# Tuning a minibinder against Shewanella ApaG

A tyrosine on an exposed strand sat in the middle of this site on Shewanella protein ApaG, flanked by residues whose backbones were available for pairing with another strand. The starting 66-residue minibinder laid its first strand along that edge, its first helix across the neighboring sheet, and its C-terminal loop farther along the same target strand.

Target: MSFPIDSIKIKVESHFLAQQSSLLEGKYVFSYTVTIVNLSDINVTLKSRHWIITDANGAESQVKGPGVVGETPTIAPNNAYQYTSGTVFETPVGFMHGRYTMESGLGETFEASIPSFRLAMPGVMQ

Starting binder: RKTKEELFEEMVERASEFREELRKIAEALGIDPDVPFVMRLNFNPDGDDGDPFYSITVELRPFELN

Modelled complex:
Amino acid sequence: MSFPIDSIKIKVESHFLAQQSSLLEGKYVFSYTVTIVNLSDINVTLKSRHWIITDANGAESQVKGPGVVGETPTIAPNNAYQYTSGTVFETPVGFMHGRYTMESGLGETFEASIPSFRLAMPGVMQ
Amino acid sequence: RKTKEELFEEMVERASEFREELRKIAEALGIDPDVPFVMRLNFNPDGDDGDPFYSITVELRPFELN
Repeated sequence: MSFPIDSIKIKVESHFLAQQSSLLEGKYVFSYTVTIVNLSDINVTLKSRHWIITDANGAESQVKGPGVVGETPTIAPNNAYQYTSGTVFETPVGFMHGRYTMESGLGETFEASIPSFRLAMPGVMQ
Repeated sequence: RKTKEELFEEMVERASEFREELRKIAEALGIDPDVPFVMRLNFNPDGDDGDPFYSITVELRPFELN
């Protein structure tokens, strides 16, 4: 039996945090808010995350870990889970993408892709 | 009847609207409006008598990286 991965929808919104940033020190702080919607008829549990993070110089880093924001949420059918986390770049523009490892209520493990998104200080055109 | 994409966009819109109201409340109370939170939005499209409804659970969390 195969879980319909397309029923897990993910959207990310980012915001530049000017008060926490220091352009003099090359510190560009952003928040990103992830919304995960389960449009299937089965519970899913977020088990782990894997982020691929690229700055404007092309430097890449990765983050892997259990859960998100200290928990492994279970998202029921037609429910959404939203959380906010932050990231720090040394450039005013960067990109993130990745995946969540998830487990269905029937025990199947699968990966849900996190769409690439741009994080940019206001006024940066690229 | 809504498609899965339309339900997704509606749920994201509702969550965004609620997040903005939380920011306004935090500002009014003198709390940092950028305090991160976790929100669970429960949407029942087949609610009582076919009326959909939402319920929302919110928890404030320390700011954490990645």

None of these binders was made or assayed, so all structures and binding effects are predictions. Each candidate was built on the best design up to that point, called the template, and every mutation was in the binder.

## 1. R40H

R40H was expected to weaken binding. On the binder's first strand, R40 had formed a salt bridge with target E71 and rested against the central tyrosine, Y81. Histidine is shorter and mostly neutral, so it probably could not keep the bridge. The complex could not be modelled reliably, however, which left the cause open. The starting design remained the template.

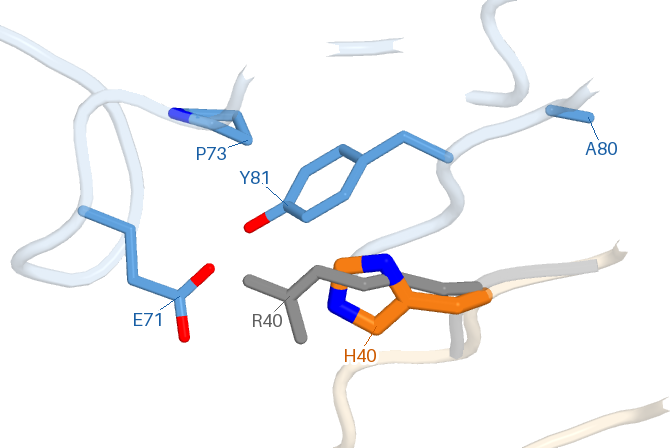
R40H near target E71 and Y81, with the old side chain in gray, the new one in orange and target residues in blue. Each close-up shows one of several predicted models, with close polar atoms joined by dashes; a bond that most other predictions lack is treated as absent in the text.

## 2. R40K

Against the template, R40K was predicted to lose on binding. Lysine kept the positive charge that had faced target E71, yet no trustworthy placement of the binder emerged. Charge alone was apparently insufficient in this background, perhaps because lysine lacks arginine's flat, hydrogen-bonding tip. R40 stayed.

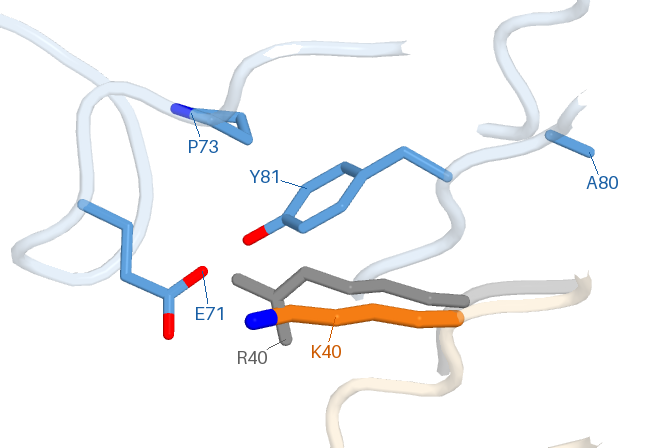
R40K beside target E71, P73, A80 and Y81.

## 3. F8W

With F8W, the binder's predicted hold on the target loosened. F8, on the first helix, had nestled among target K9, I10, K11 and V37, where lysine stems can add to the nonpolar surface. Tryptophan may have been too bulky for that spot, although the model was too uncertain to show its contacts. The mutation was dropped.

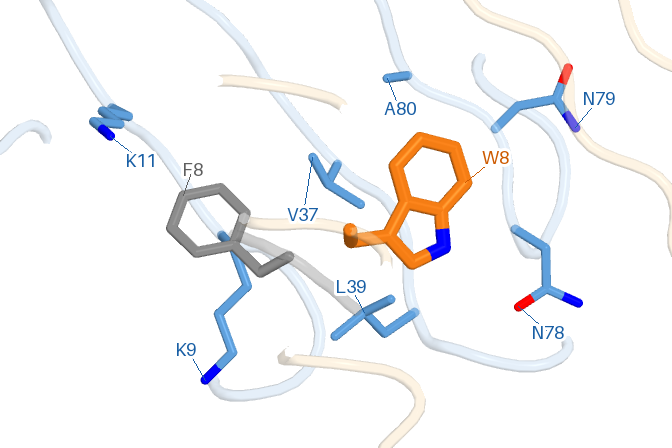
F8W among target K9, K11, V37 and L39.

## 4. M11F

M11F was evaluated for its effect on binding, and the computed call was unfavorable. Helix residue M11 had lain against target V37, N79 and A80. A flexible methionine can follow an uneven surface more easily than a rigid ring, a plausible explanation that went unconfirmed because the mutant had no dependable docking. M11 was retained.

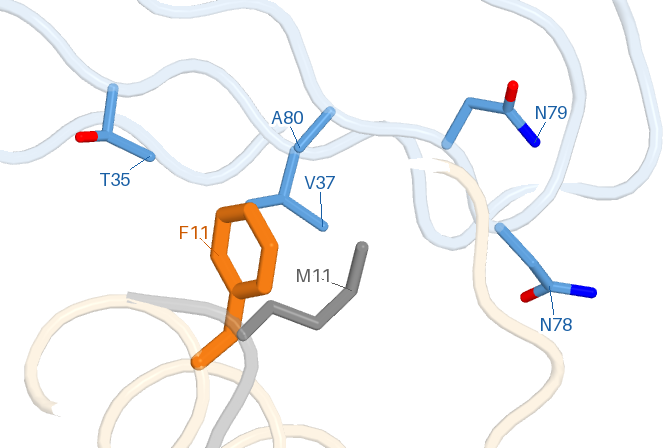
M11F facing target V37, N79 and A80.

## 5. R19Q

With the template as the baseline, R19Q lowered predicted affinity. Farther along the helix, R19 had paired with the charge of target E13 and touched T33. Glutamine gives up both charge and reach, and either could have mattered, since its binding geometry was unresolved. The template did not change.

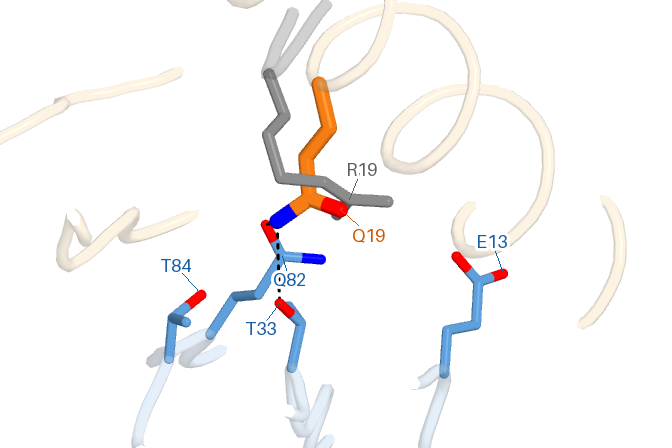
R19Q with target E13, T33, Q82 and T84.

## 6. N66H

N66H was expected to improve binding. The binder's last residue kept its backbone hydrogen bonds to target R49, S85 and G86, its hydrogen bond to T87 and its contact with V63. Histidine added packing against target I53 and T87, while binder F63 picked up target V29. The ring seemed to cover more surface without sacrificing asparagine's polar role. This candidate became the template.

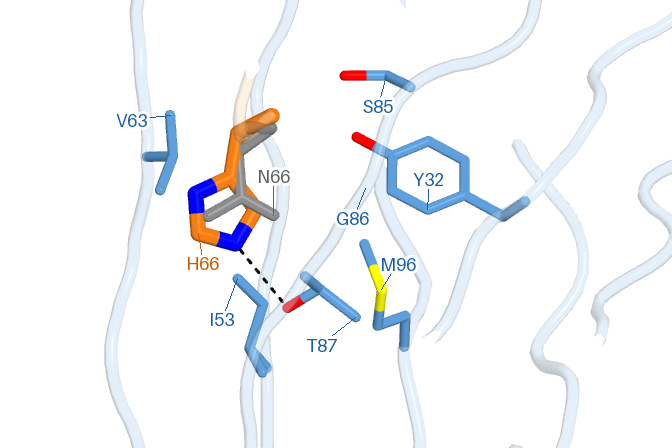
N66H among target I53, V63, S85, G86 and T87.

## 7. E5D

Against the new template, E5D was predicted to win on binding. Near the start of the helix, E5 had formed a salt bridge with target K9 in the starting model, but only grazed it once N66H was present. Aspartate restored the bridge. Its shorter, less flexible side chain may have held the same charge in a better place. E5D was carried forward.

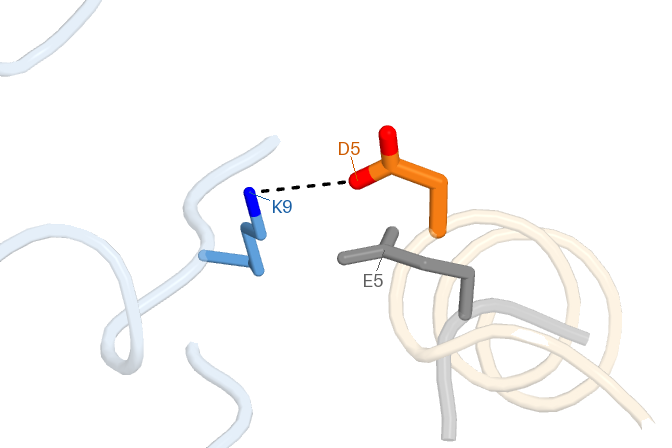
E5D next to target K9.

## 8. L65R

With L65R, the modelled grip on the target slackened. In the binder's terminal loop, L65 had covered target G86, T87 and V88, whereas arginine reached only V88. A backbone hydrogen bond appeared between binder F37 and target T84, but apparently did not make up for trading compact nonpolar packing for a long, charged side chain. L65 stayed.

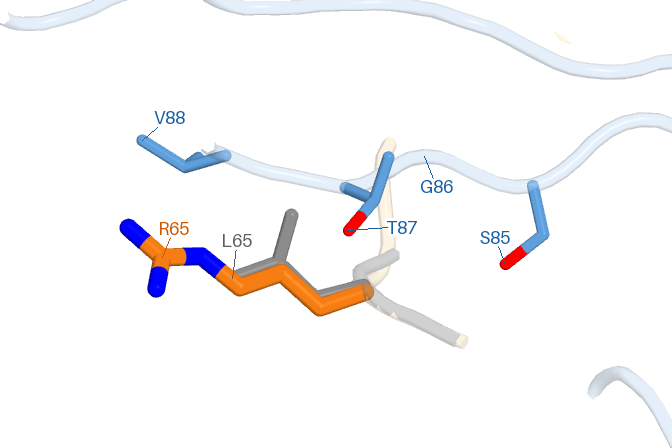
L65R along target G86, T87 and V88.

## 9. R61L

The computed verdict on R61L was strongly unfavorable for binding. From the binder's second strand, R61 had donated a hydrogen bond to the backbone of target V69 and formed a salt bridge with E71. Leucine can do neither, and no convincing bound arrangement was found. Removing the positive charge may also have exposed the repulsion between binder E59 and target E71. The candidate was discarded.

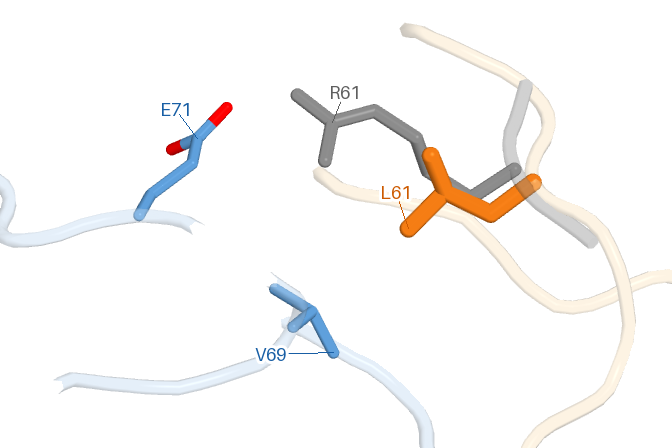
R61L opposite target V69 and E71.

## 10. S16T

Relative to the template, S16T reduced predicted affinity. Both serine and threonine at this helix position made only marginal contact with target E13, and binder M39 gained packing against target Q82. Those contacts did not explain the loss. The template kept S16.

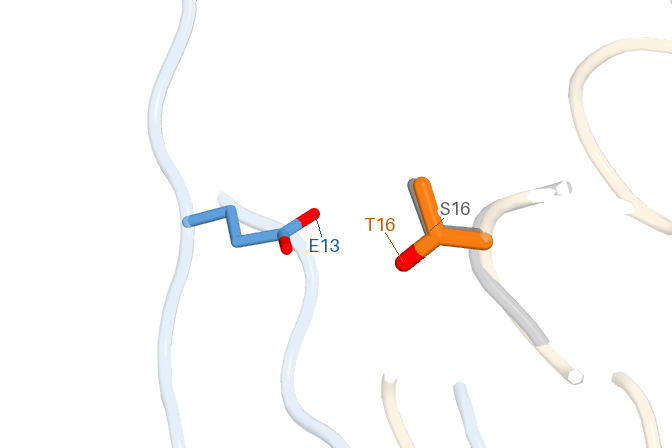
S16T near target E13.

## 11. F63Y

F63Y was expected to weaken binding sharply. Loop residue F63 had sat against target L17, V29 and G86, but tyrosine touched S85 instead, and binder L65 lost target T87 and V88. A backbone hydrogen bond gained between binder F37 and target T84 did not rescue it. The added hydroxyl probably suited this largely nonpolar patch poorly, shifting the ring and its neighbors. F63 was kept.

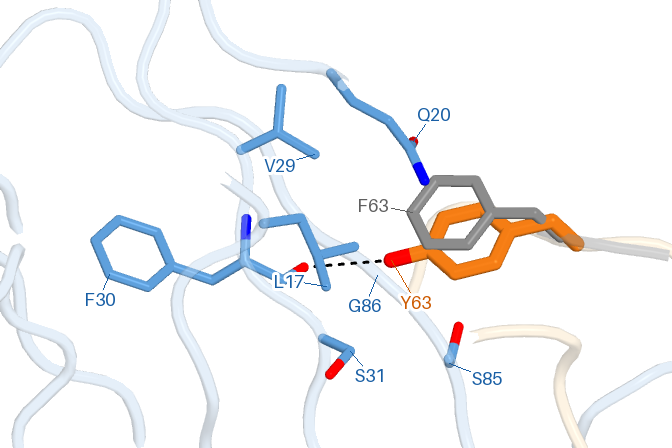
F63Y among target L17, V29, S85 and G86.

## 12. R61L and L65F

Against the template, R61L with L65F was expected to lose on binding by a wide margin. On the second strand, L61 touched target V69 but had neither the hydrogen bond to its backbone nor the salt bridge to E71. In the loop, F65 kept leucine's contacts and added target V29, which binder F63 lost, while binder M39 gained contact with target Q82.

R61L had already done very poorly alone, making it the likelier culprit, though this pair did not reveal what L65F would do by itself. Neither mutation was adopted.

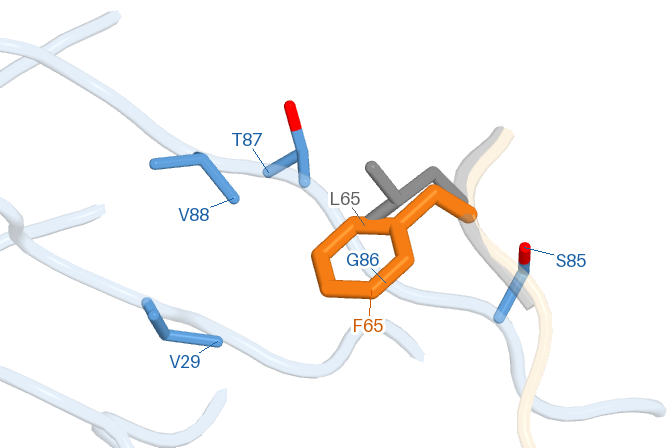
L65F, one mutation of the pair, with target V29, G86, T87 and V88.

## 13. S16T and M39I

With S16T and M39I together, the predicted hold tightened. Where helix residue S16 had only brushed target E13, T16 now formed a hydrogen bond with Q82. On the first strand, I39 preserved methionine's backbone pairing with that same glutamine. Binder F63 lost its contact with target V29.

S16T alone had been unfavorable on this template, so its value apparently depended on context. Isoleucine is well suited to strands and may have steadied this one or left room for threonine to reach Q82, but M39I was never tried alone. Both mutations entered the template.

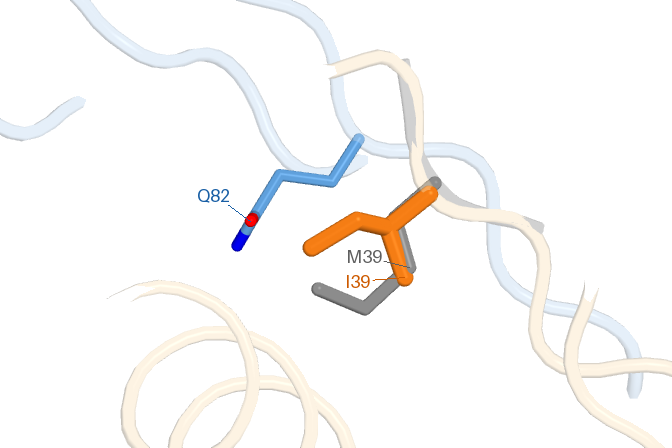
M39I, one mutation of the pair, beside target Q82.

## 14. L65F

L65F was evaluated on its own, and the prediction for binding was unfavorable. The loop phenylalanine retained leucine's packing against target G86, T87 and V88 and extended to V29. The contacts offered no clear reason for the decline, a reminder that touching more of the target need not help. The template kept L65.

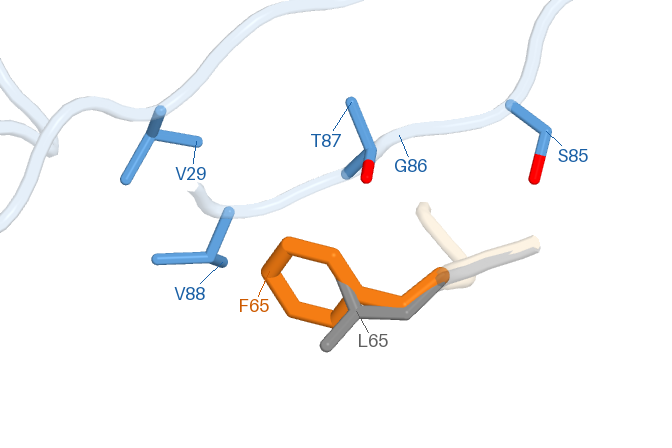
L65F alongside target V29, G86, T87 and V88.

## 15. F8Y and V38E

With the template as the baseline, F8Y plus V38E greatly lowered predicted affinity. Helix residue F8 had occupied the patch formed by target K9, I10, K11 and V37, and strand residue V38 had leaned on target Y81. Both mutations put polar groups at packing positions, which could carry a cost for shedding water. The mutant could not be placed with confidence, and the blame could not be divided. Both were dropped.

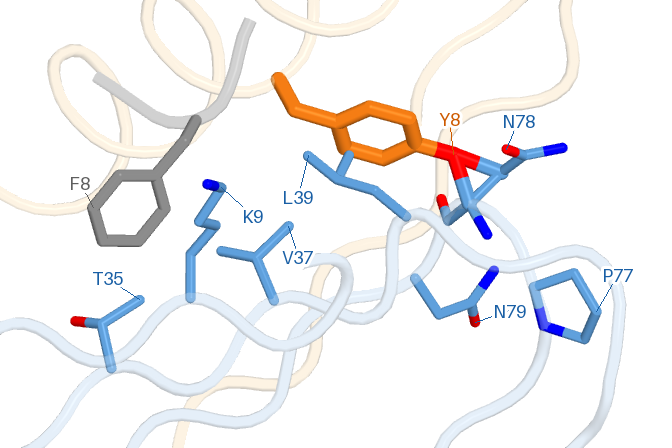
F8Y, one mutation of the pair, near target K9, T35, V37 and L39.

## 16. P36T

P36T was expected to strengthen binding. Threonine on the first strand rested against target T84 just as proline had. The differences lay elsewhere: binder R19 gained a hydrogen bond to target T84, binder F63 gained contact with target S85, and binder K4 lost its hydrogen bond to target S7. Replacing proline restores a backbone NH and relaxes a constraint, which may have let the strand and its surroundings settle. P36T joined the template.

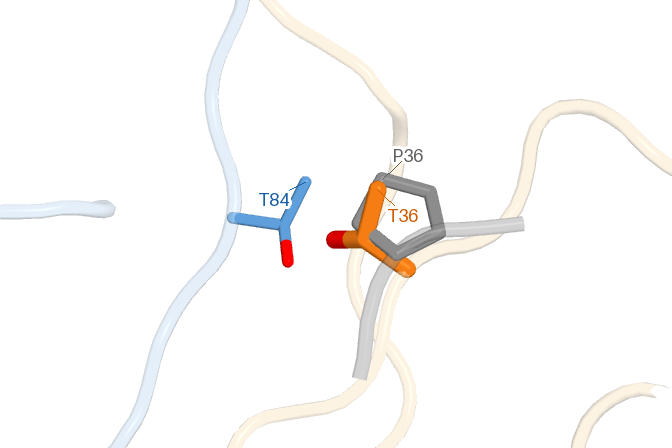
P36T against target T84.

## 17. E9D

Compared with the template, E9D was predicted to weaken binding. Helix residue E9 had formed a salt bridge with target K11, whereas aspartate made no consistent target contact. It was probably too short to span the gap, even though the same shortening had helped at binder position 5. E9 stayed.

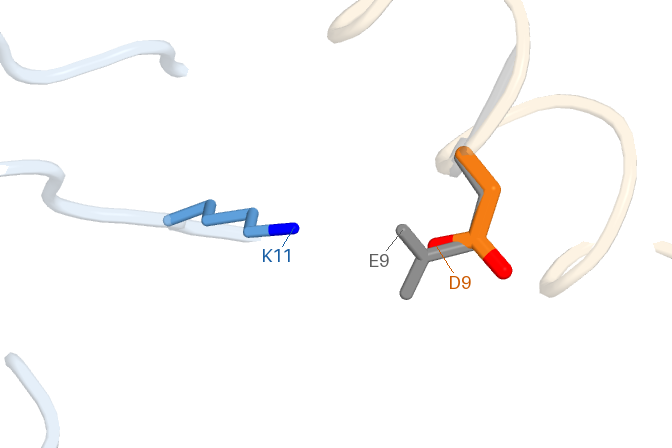
E9D opposite target K11.

## 18. T16G

With T16G, the modelled hold loosened considerably. Glycine lost threonine's hydrogen bond to target Q82 and scarcely reached that residue. Binder R19 also gave up its hydrogen bond to target T84 and lay against T33 instead. Beyond those lost bonds, glycine's flexibility may have destabilized the helix. T16 was retained.

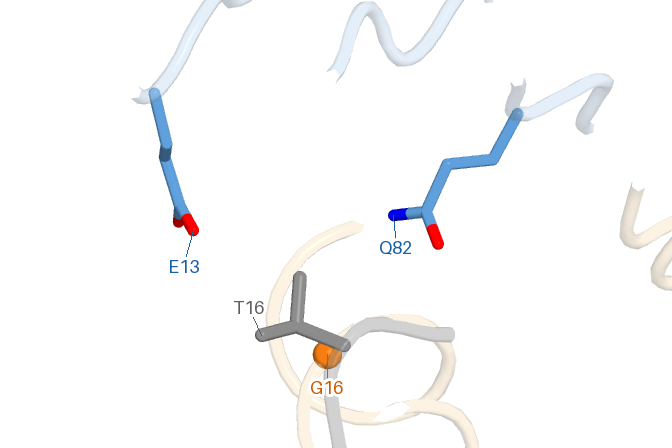
T16G with target E13 and Q82.

## 19. R40H

R40H was evaluated again on the updated template, and the computed call on binding was roughly neutral. H40 kept the strand's contact with target Y81 but lacked the salt bridge to E71. The same mutation had hurt the starting design, so the accumulated changes may have made that bridge dispensable. With no clear gain, the template kept R40.

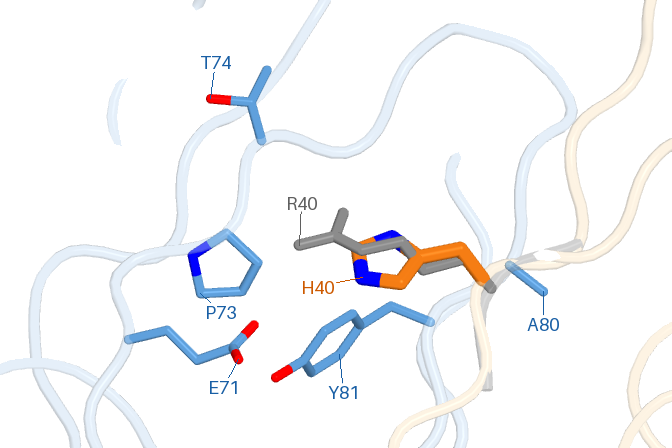
R40H near target E71, P73, T74 and Y81.

## The resulting design

The best design was candidate 16, carrying E5D, S16T, P36T, M39I and N66H. It was predicted to bind far better than the starting design, and its interface was modelled with confidence.

Final binder: RKTKDELFEEMVERATEFREELRKIAEALGIDPDVTFVIRLNFNPDGDDGDPFYSITVELRPFELH

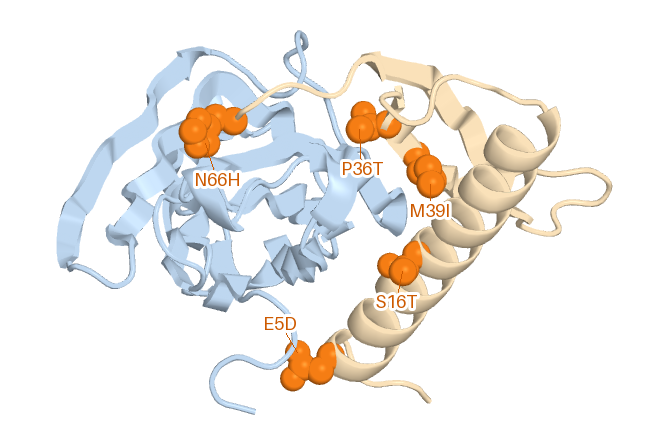
The whole final complex, with the target in pale blue, the binder in pale orange and side chains that differ from the start as orange spheres.

## What ApaG wanted from a binder

The predictions favored a strand paired through binder positions 39 and 41 with the backbone of target Q82 and A80, with V38 and R40 resting on target Y81. Threonine beat proline at binder position 36. Isoleucine at 39 was favored together with threonine at 16, whose hydroxyl could reach target Q82, while glycine at 16 was strongly disfavored.

Along the binder's helix, the models preferred phenylalanine at 8 and flexible methionine at 11 over bulkier replacements, and arginine over glutamine at 19. Acidic residues did best when their length suited the partner: aspartate at 5 for target K9, and glutamate at 9 for target K11. Near target E71, replacing binder R61 with leucine was very costly in both candidates that did so, whereas the need for arginine at 40 depended on the background.

In the terminal loop, the predictions favored phenylalanine at 63, leucine at 65 and histidine at 66, combining close packing with backbone hydrogen bonds around target S85 and G86. They argued against a hydroxyl on the ring at 63, and against either arginine's charge or phenylalanine's bulk at 65.